The target was cystatin-1 from Ornithodoros moubata.

Target sequence: QRGFVGGWSQVDPKIRPDLLELAHFAVASQTAGLEYYHTVLELTKASQQVVAGVNYKLTLKVAPSKCKVSETVYSKELCQPQLNAAPKDCEAQLYVVPWRNTKEVTSFECN

Starting nanobody (VHH), numbered sequentially: QVQLVESGGGMVQPGGSLRLSCAASGFTFSSSLMSWVRRAPGKGPEWVSVILPGDNLTSYADSVEGRFTISRDNAKNTLYLQMNSLKPEDTALYYCARFVLSLKDDKIYWGQGTQVTVSS

Computed backbone of the complex, before any changes:
Amino acid sequence: QRGFVGGWSQVDPKIRPDLLELAHFAVASQTAGLEYYHTVLELTKASQQVVAGVNYKLTLKVAPSKCKVSETVYSKELCQPQLNAAPKDCEAQLYVVPWRNTKEVTSFECN
Amino acid sequence: QVQLVESGGGMVQPGGSLRLSCAASGFTFSSSLMSWVRRAPGKGPEWVSVILPGDNLTSYADSVEGRFTISRDNAKNTLYLQMNSLKPEDTALYYCARFVLSLKDDKIYWGQGTQVTVSS
Repeated sequence: QRGFVGGWSQVDPKIRPDLLELAHFAVASQTAGLEYYHTVLELTKASQQVVAGVNYKLTLKVAPSKCKVSETVYSKELCQPQLNAAPKDCEAQLYVVPWRNTKEVTSFECN
Repeated sequence: QVQLVESGGGMVQPGGSLRLSCAASGFTFSSSLMSWVRRAPGKGPEWVSVILPGDNLTSYADSVEGRFTISRDNAKNTLYLQMNSLKPEDTALYYCARFVLSLKDDKIYWGQGTQVTVSS
């Protein structure tokens, strides 16, 4: 079997709890210009592409969390969304090679 | 409790074929990223192949591409590796592996392995 180039496949986030973990990893890594970490409200769409690892494309709803970037290490359990925080729609792309313990956010864009 | 039990290994002559199986239990198999990893004598683990959940996309190490085929049967909670055109360098202990992605540290669950020996 040859590798797939440009072959993105959509997957159902509801049967992929591992992708919700990647979503939290992505928001945890995105701290530039923020006083508070964002946290994931929902993983609404996910796509995957096999290369020499796995590229993921995740569509997320995020919101500012109760955790200040300057004071806390991100924790999905502790960094709950702020009351009445307005959600944002974001798209994260990640490159993951589990057998090399590699996990990297390659793009993160919000509307 | 996660359990992975490999079987189907054995001795085979070069050019021969074997089919490995991995019986899985204790987790949702159909939503799991599954892989085969091998360990040759005196060497560290070498990734062989991966199959993604959902769409069953696969990828292979260059050394086995075109000769090995990974597949899964979600109804039987079983992972397979069809190995064709076997070479002496394929001799190794073959492990079924489940990779669990995590915010902090990824976890890898292994079986006990099944031995494949390719010799004339």

Every structure and binding effect described here was predicted by computer, not measured.

The first mutant made three CDR2 edits: p.Pro53Tyr, p.Asp55Lys and p.Ser59Met. Pro53 had rested against target Arg16, Asp55 had hydrogen-bonded to target Ser9 and Gln48, and Ser59 had grazed target Val50 and Val51. Predicted binding was reduced. No reliable pose emerged to show which edit mattered, and the starting design remained the baseline.

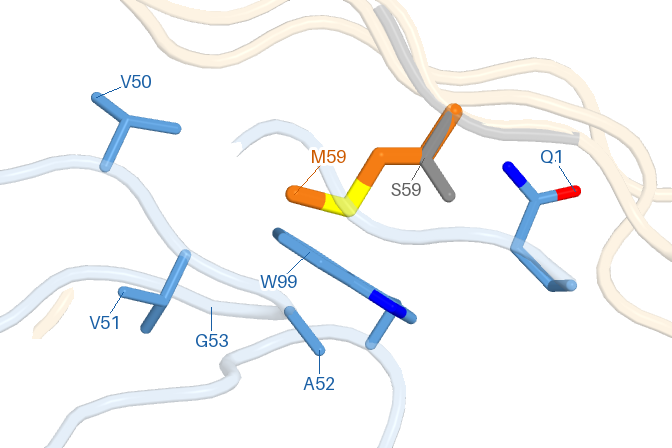
The p.Ser59Met site near target Val50 and Val51, with the old binder overlaid on the new pose (old side chain gray, new orange, target blue). In every panel, a dashed line is a polar contact in that particular model; the discussion ignores those that don't recur across predictions.

Next came p.Leu33Trp in CDR1 and p.Leu103Phe in CDR3. Leu33 had only brushed target Tyr56 and Pro98, while Leu103 had lain against target His24, Phe25 and Tyr74, with a backbone hydrogen bond to Glu21. This mutant was predicted to bind far more tightly and became the baseline.

Trp33 hydrogen-bonded to target Asp18 and packed against Val54, Tyr56, Pro98 and Trp99. Phe103 kept the leucine's contacts and added packing with target Glu21, Ser75 and Lys76. The larger rings probably filled space that leucine left open, with the indole also offering a hydrogen-bond donor, although their contributions could not be separated.

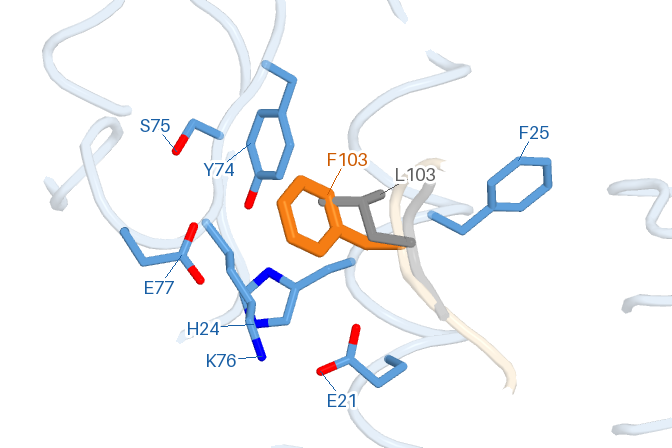
The p.Leu103Phe edit among target Glu21, His24, Phe25 and Tyr74.

The edits p.Phe99Tyr and p.Leu101Ile changed CDR3, where Phe99 had contacted target Pro98 and Trp99, and Leu101 had contacted target Leu22, Val96 and Pro98. Predicted binding was essentially unchanged, so the baseline stood. Tyr99 kept the same partners, and Ile101 exchanged target Val96 for Asp18. These conservative swaps apparently preserved comparable packing.

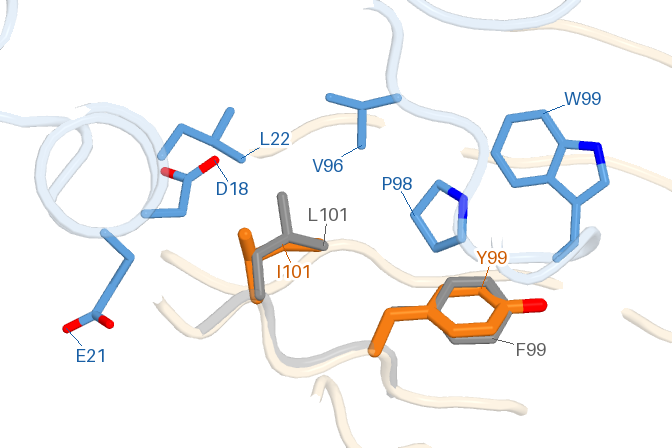
The p.Leu101Ile and p.Phe99Tyr edits beside target Leu22, Pro98 and Trp99.

Another mutant combined p.Ser31Met, p.Pro53Gln, p.Ser59Tyr and p.Phe99Leu. On the target, Ser31 had touched Pro17, Pro53 had touched Arg16, Ser59 had skimmed Val50 and Val51, and Phe99 had met Pro98 and Trp99. The set was computed to be strongly unfavorable and was dropped. It gave no dependable pose, leaving the loss of the rigid proline or the aromatic ring as possibilities only.

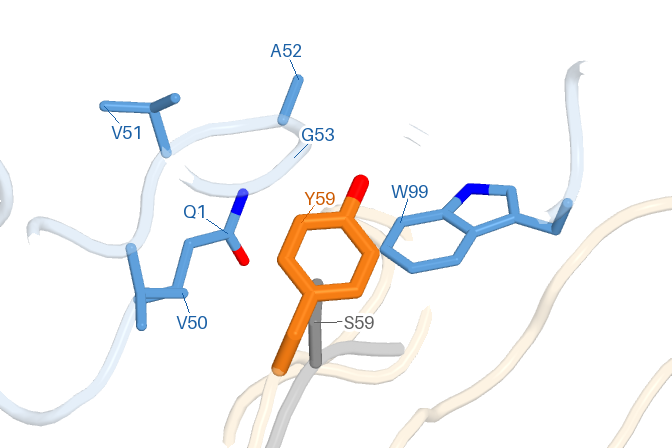
The p.Ser59Tyr edit near target Val50, Val51 and Trp99.

The next set was p.Ser30Arg, p.Ser31Asp, p.Phe99Tyr and p.Phe103Leu. Ser30 in CDR1 had made no lasting contact, Ser31 had touched target Pro17, Phe99 had met target Pro98 and Trp99, and Phe103 had bridged the target's Glu21 helix and Tyr74 loop. Predicted binding was greatly reduced.

Asp31 and Tyr99 retained their partners and Arg30 found none, but Leu103 no longer packed against target Glu21, His24, Ser75 or Lys76. Nearby, binder Leu101 lost target Leu22 and Val96. Removing the ring at 103 was the likeliest cause, though the new CDR1 charges may have contributed.

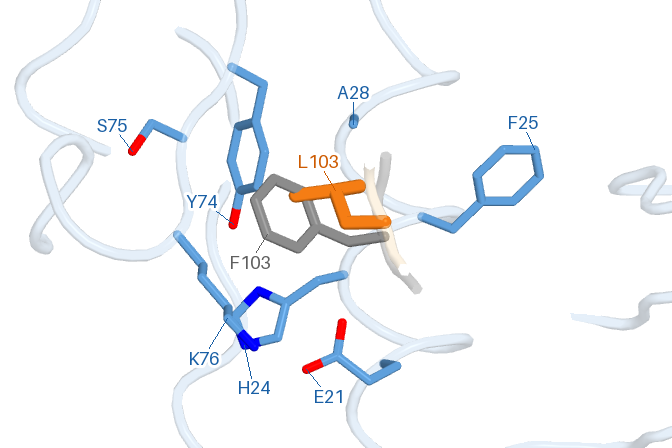
The p.Phe103Leu edit beside target His24, Phe25, Tyr74 and Lys76.

The pair p.Phe99Tyr and p.Leu101Ile, facing the target's Pro98 region, returned with p.Leu57Thr and p.Lys104Asp. Leu57 in CDR2 had leaned on target Gln48 and Val50, and Lys104 in CDR3 had hardly reached target Lys103. The combination was predicted to improve binding slightly, and all four edits entered the baseline.

Thr57 hydrogen-bonded to target Gln48, while binder Asp55 lost its bond there. Asp104 made a backbone hydrogen bond to target Lys103, and replacing a positive charge near that lysine may also have helped. Since the edits at 99 and 101 had been neutral together, the gain probably involved 57, 104 or both.

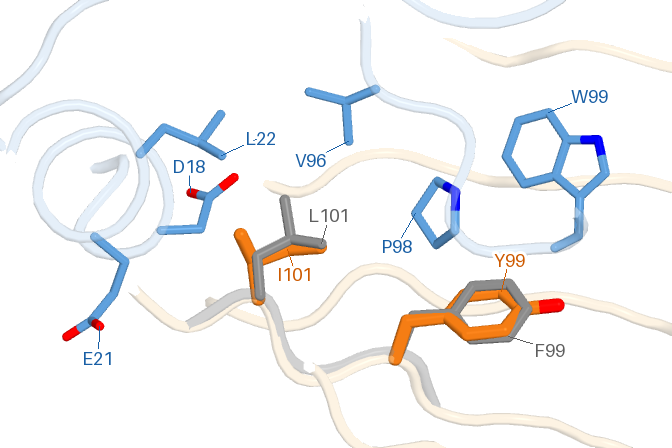
The p.Leu101Ile and p.Phe99Tyr edits with target Asp18, Leu22, Pro98 and Trp99.

A further mutant carried p.Gly54Val, p.Ile101Asn, p.Ser102Asp and p.Asp106Gln. Gly54 had grazed target Ile15 and Arg16, and Ile101 had sat against target Asp18, Leu22 and Pro98. Ser102 and Asp106 had held target Lys103 through a backbone hydrogen bond and a salt bridge, respectively. It was predicted to bind much more weakly. The binder could not be placed reliably, but making a hydrophobic contact polar and removing a salt-bridging charge were both plausible costs.

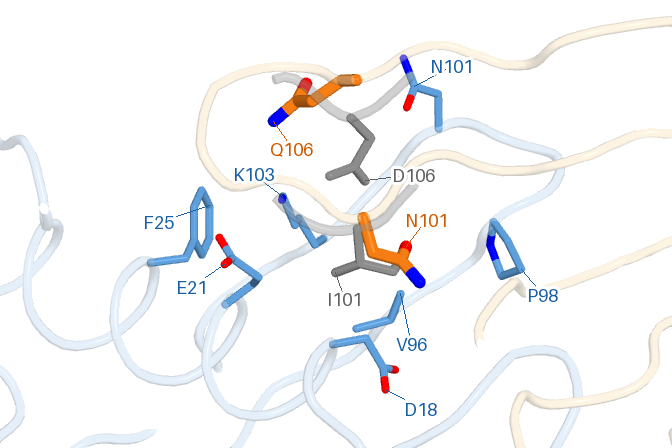
The p.Ile101Asn and p.Asp106Gln edits near target Asp18, Pro98 and Lys103.

Then came p.Asp55Ser, p.Asp105Lys and p.Ile108Thr. Asp55 had by now only brushed target Val11 and Gln48. In CDR3, Asp105 had lacked a steady partner and Ile108 had skimmed target Pro98. These edits were computed to be slightly favorable and were carried forward. Ser55 scarcely touched target Gln48, the other two made no stable contact, and binder Thr57 lost its hydrogen bond, so the contacts did not explain the gain.

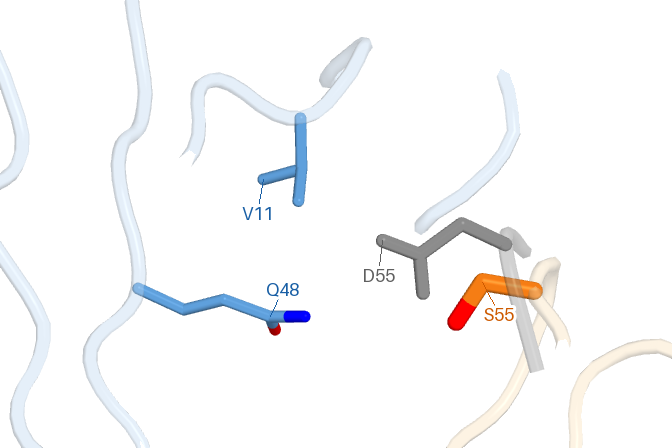
The p.Asp55Ser edit beside target Val11 and Gln48.

The following mutant joined p.Trp33Leu, p.Ile101Phe and p.Phe103Leu. Trp33 had linked target Asp18 to the hydrophobic patch around Tyr56 and Pro98, Ile101 had touched target Asp18 and Leu22, and Phe103 had spanned the target's Glu21 helix and Tyr74 loop. The edits were predicted to impair binding severely.

The pose shifted, and Leu33 retained only target Pro98. Phe101 packed broadly, reaching target Leu19, Tyr56 and Val96, but binder Ser102 lost its bond to target Lys103. A ring at 101 apparently could not substitute for those at 33 and 103.

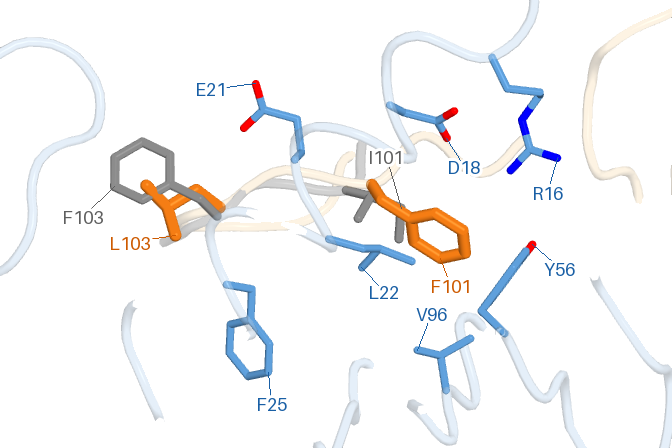
The p.Phe103Leu and p.Ile101Phe edits among target Asp18, Leu22, Phe25 and Tyr56.

The pair p.Tyr99Glu and p.Ser102Gly replaced a ring resting on target Pro98 and Trp99 and a serine with a backbone bond to target Lys103. Predicted binding was sharply reduced. Both new residues kept those contacts, although binder Phe103 lost its backbone bond to target Glu21. A carboxylate may have been costly against a nonpolar surface, and glycine may have loosened CDR3.

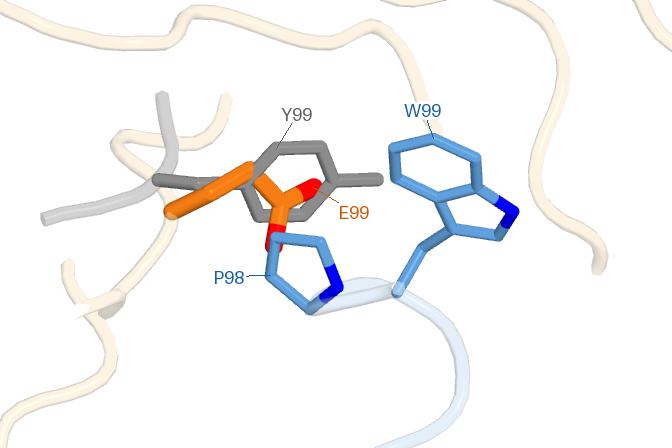
The p.Tyr99Glu edit against target Pro98 and Trp99.

Next, p.Thr57Tyr was paired with p.Ser102Asp. Thr57 had made only glancing contact with target Gln48 and Val50, and Ser102 had bonded to target Lys103. The mutant was predicted to bind more weakly. Tyr57 reached target Ser9, and Asp102 kept the backbone bond but sat close to target Glu21. Repulsion between the two acids was a reasonable explanation, though the tyrosine was not ruled out.

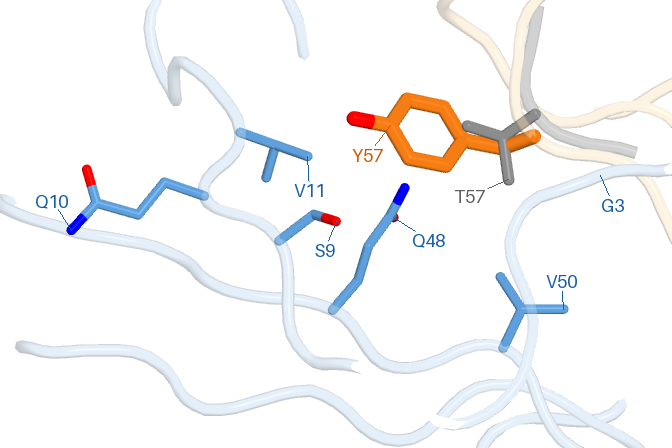
The p.Thr57Tyr edit near target Ser9, Gln48 and Val50.

Another mutant brought together p.Trp33Met, p.Gly54Leu and p.Phe103Tyr. Trp33 had engaged target Asp18 and the hydrophobic patch, Gly54 had just reached target Ile15, and Phe103 had packed against target Glu21, His24 and Tyr74 through Lys76. The combination was computed to be unfavorable.

Leu54 packed against target Ile15 and Arg16, and Tyr103 added hydrogen bonds to target Glu77 and the Lys76 backbone. Met33, however, held only target Pro98, suggesting that losing the indole outweighed these additions.

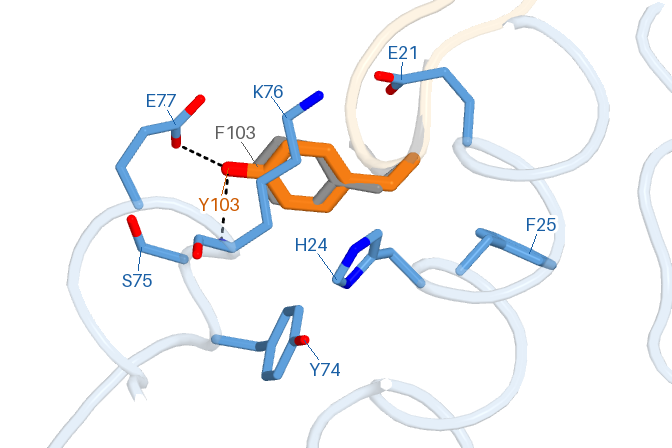
The p.Phe103Tyr edit with target His24, Tyr74, Lys76 and Glu77.

The edit p.Gly54Leu reappeared with p.Ser31Gly and p.Thr58Ala. Ser31 had rested on target Pro17, while Gly54 and Thr58 had grazed target Ile15 and Val50, respectively. Predicted binding was about the same, and the baseline was kept. Gly31 lost its contact, Leu54 again met target Ile15 and Arg16, and Ala58 stayed marginal. Small effects may have cancelled, but leucine at 54 looked tolerable, pointing further toward Met33 as the previous mutant's problem.

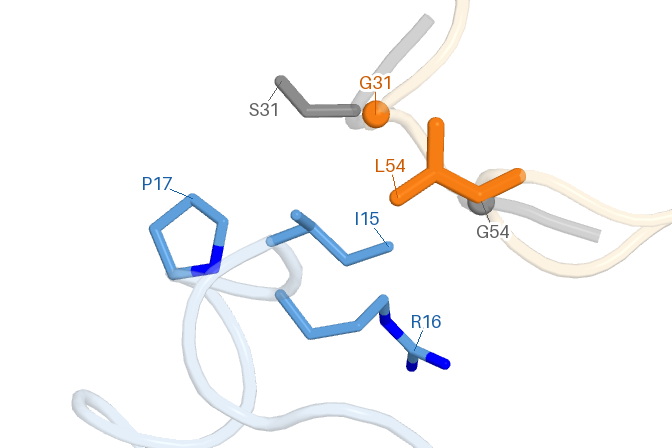
The p.Gly54Leu and p.Ser31Gly edits along target Ile15, Arg16 and Pro17.

The next mutant contained p.Thr57Asn, p.Tyr99His, p.Ser102Gly and p.Phe103Leu. On the target, Thr57 had brushed Gln48 and Val50, Tyr99 had covered Pro98 and Trp99, Ser102 had bonded to Lys103, and Phe103 had reached from Glu21 to Lys76. It was predicted to bind far more weakly.

Asn57 touched target Val50, and His99 and Gly102 kept their partners. Leu103 lost target Glu21, Ser75 and Lys76, while binder Asp104 lost its bond to target Lys103. A less well packed, more flexible CDR3 was the likely reason.

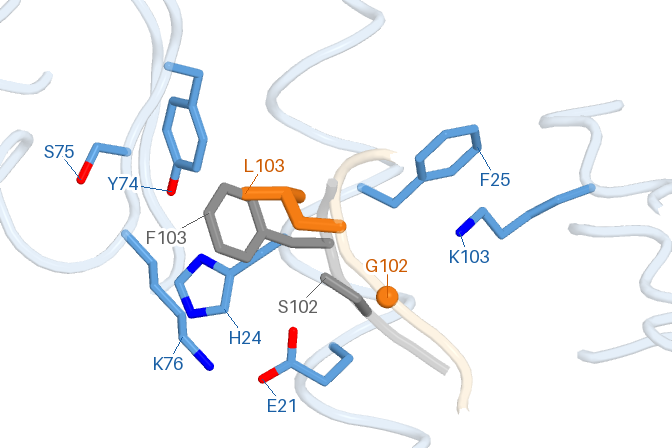
The p.Phe103Leu and p.Ser102Gly edits near target Glu21, Tyr74 and Lys103.

The edits p.Tyr99His, p.Ser102Gly and p.Phe103Leu were also combined with p.Trp33Leu. Trp33 and Tyr99 had shared target Pro98 and Trp99, while Ser102 and Phe103 had made backbone bonds to target Lys103 and Glu21, respectively. This set was predicted to impair binding greatly. No trustworthy pose remained, plausibly because three aromatic contact residues had been replaced at once.

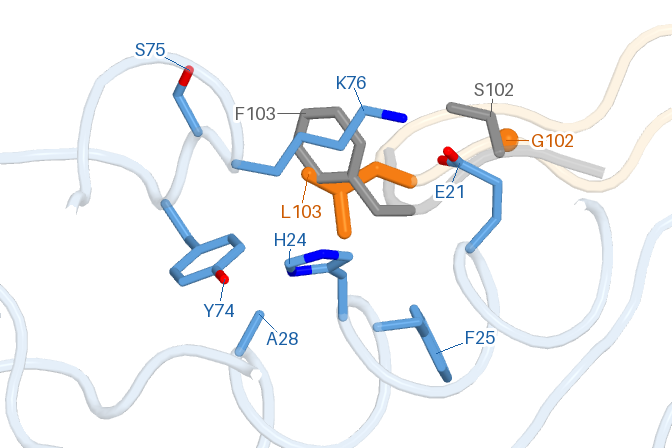
The p.Phe103Leu and p.Ser102Gly edits with target His24, Phe25 and Tyr74.

The best design therefore carried p.Leu33Trp, p.Asp55Ser, p.Leu57Thr, p.Phe99Tyr, p.Leu101Ile, p.Leu103Phe, p.Lys104Asp, p.Asp105Lys and p.Ile108Thr. It had a confidently modelled interface and was predicted to bind far more tightly than the start.

Final sequence: QVQLVESGGGMVQPGGSLRLSCAASGFTFSSSWMSWVRRAPGKGPEWVSVILPGSNTTSYADSVEGRFTISRDNAKNTLYLQMNSLKPEDTALYYCARYVISFDKDKTYWGQGTQVTVSS

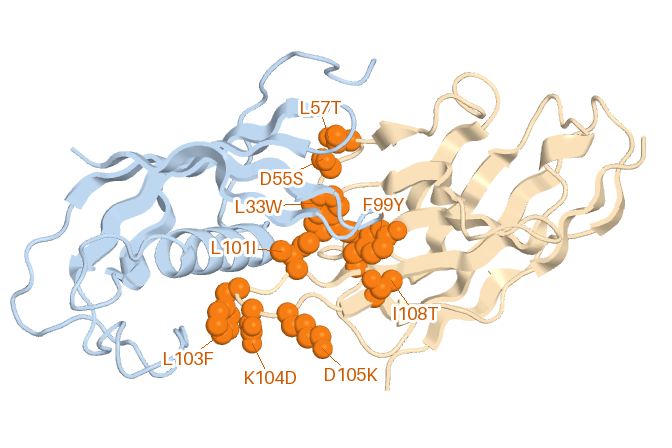
The final complex, with the target pale blue, the binder pale orange and side chains that differ from the start as orange spheres.

Overall, the predictions favored large aromatics at two binder positions: tryptophan at 33, joining target Asp18 to the Tyr56 and Pro98 patch, and phenylalanine at 103, between the target's Glu21 helix and Tyr74 loop. Phenylalanine or tyrosine suited 99, and leucine or isoleucine suited 101. The preferred design also held target Lys103 with Ser102, Asp104 and Asp106, kept binder Trp47 and Val50 against target Trp99, and retained Pro53 against target Arg16.

The predictions disfavored mutants with leucine or methionine at 33, leucine at 103, glutamate, histidine or leucine at 99, and glycine or aspartate at 102. Those edits always came with others, so each warning was an inference, but new contacts elsewhere never made up for the predicted loss when Trp33 was removed or Phe103 reverted to leucine.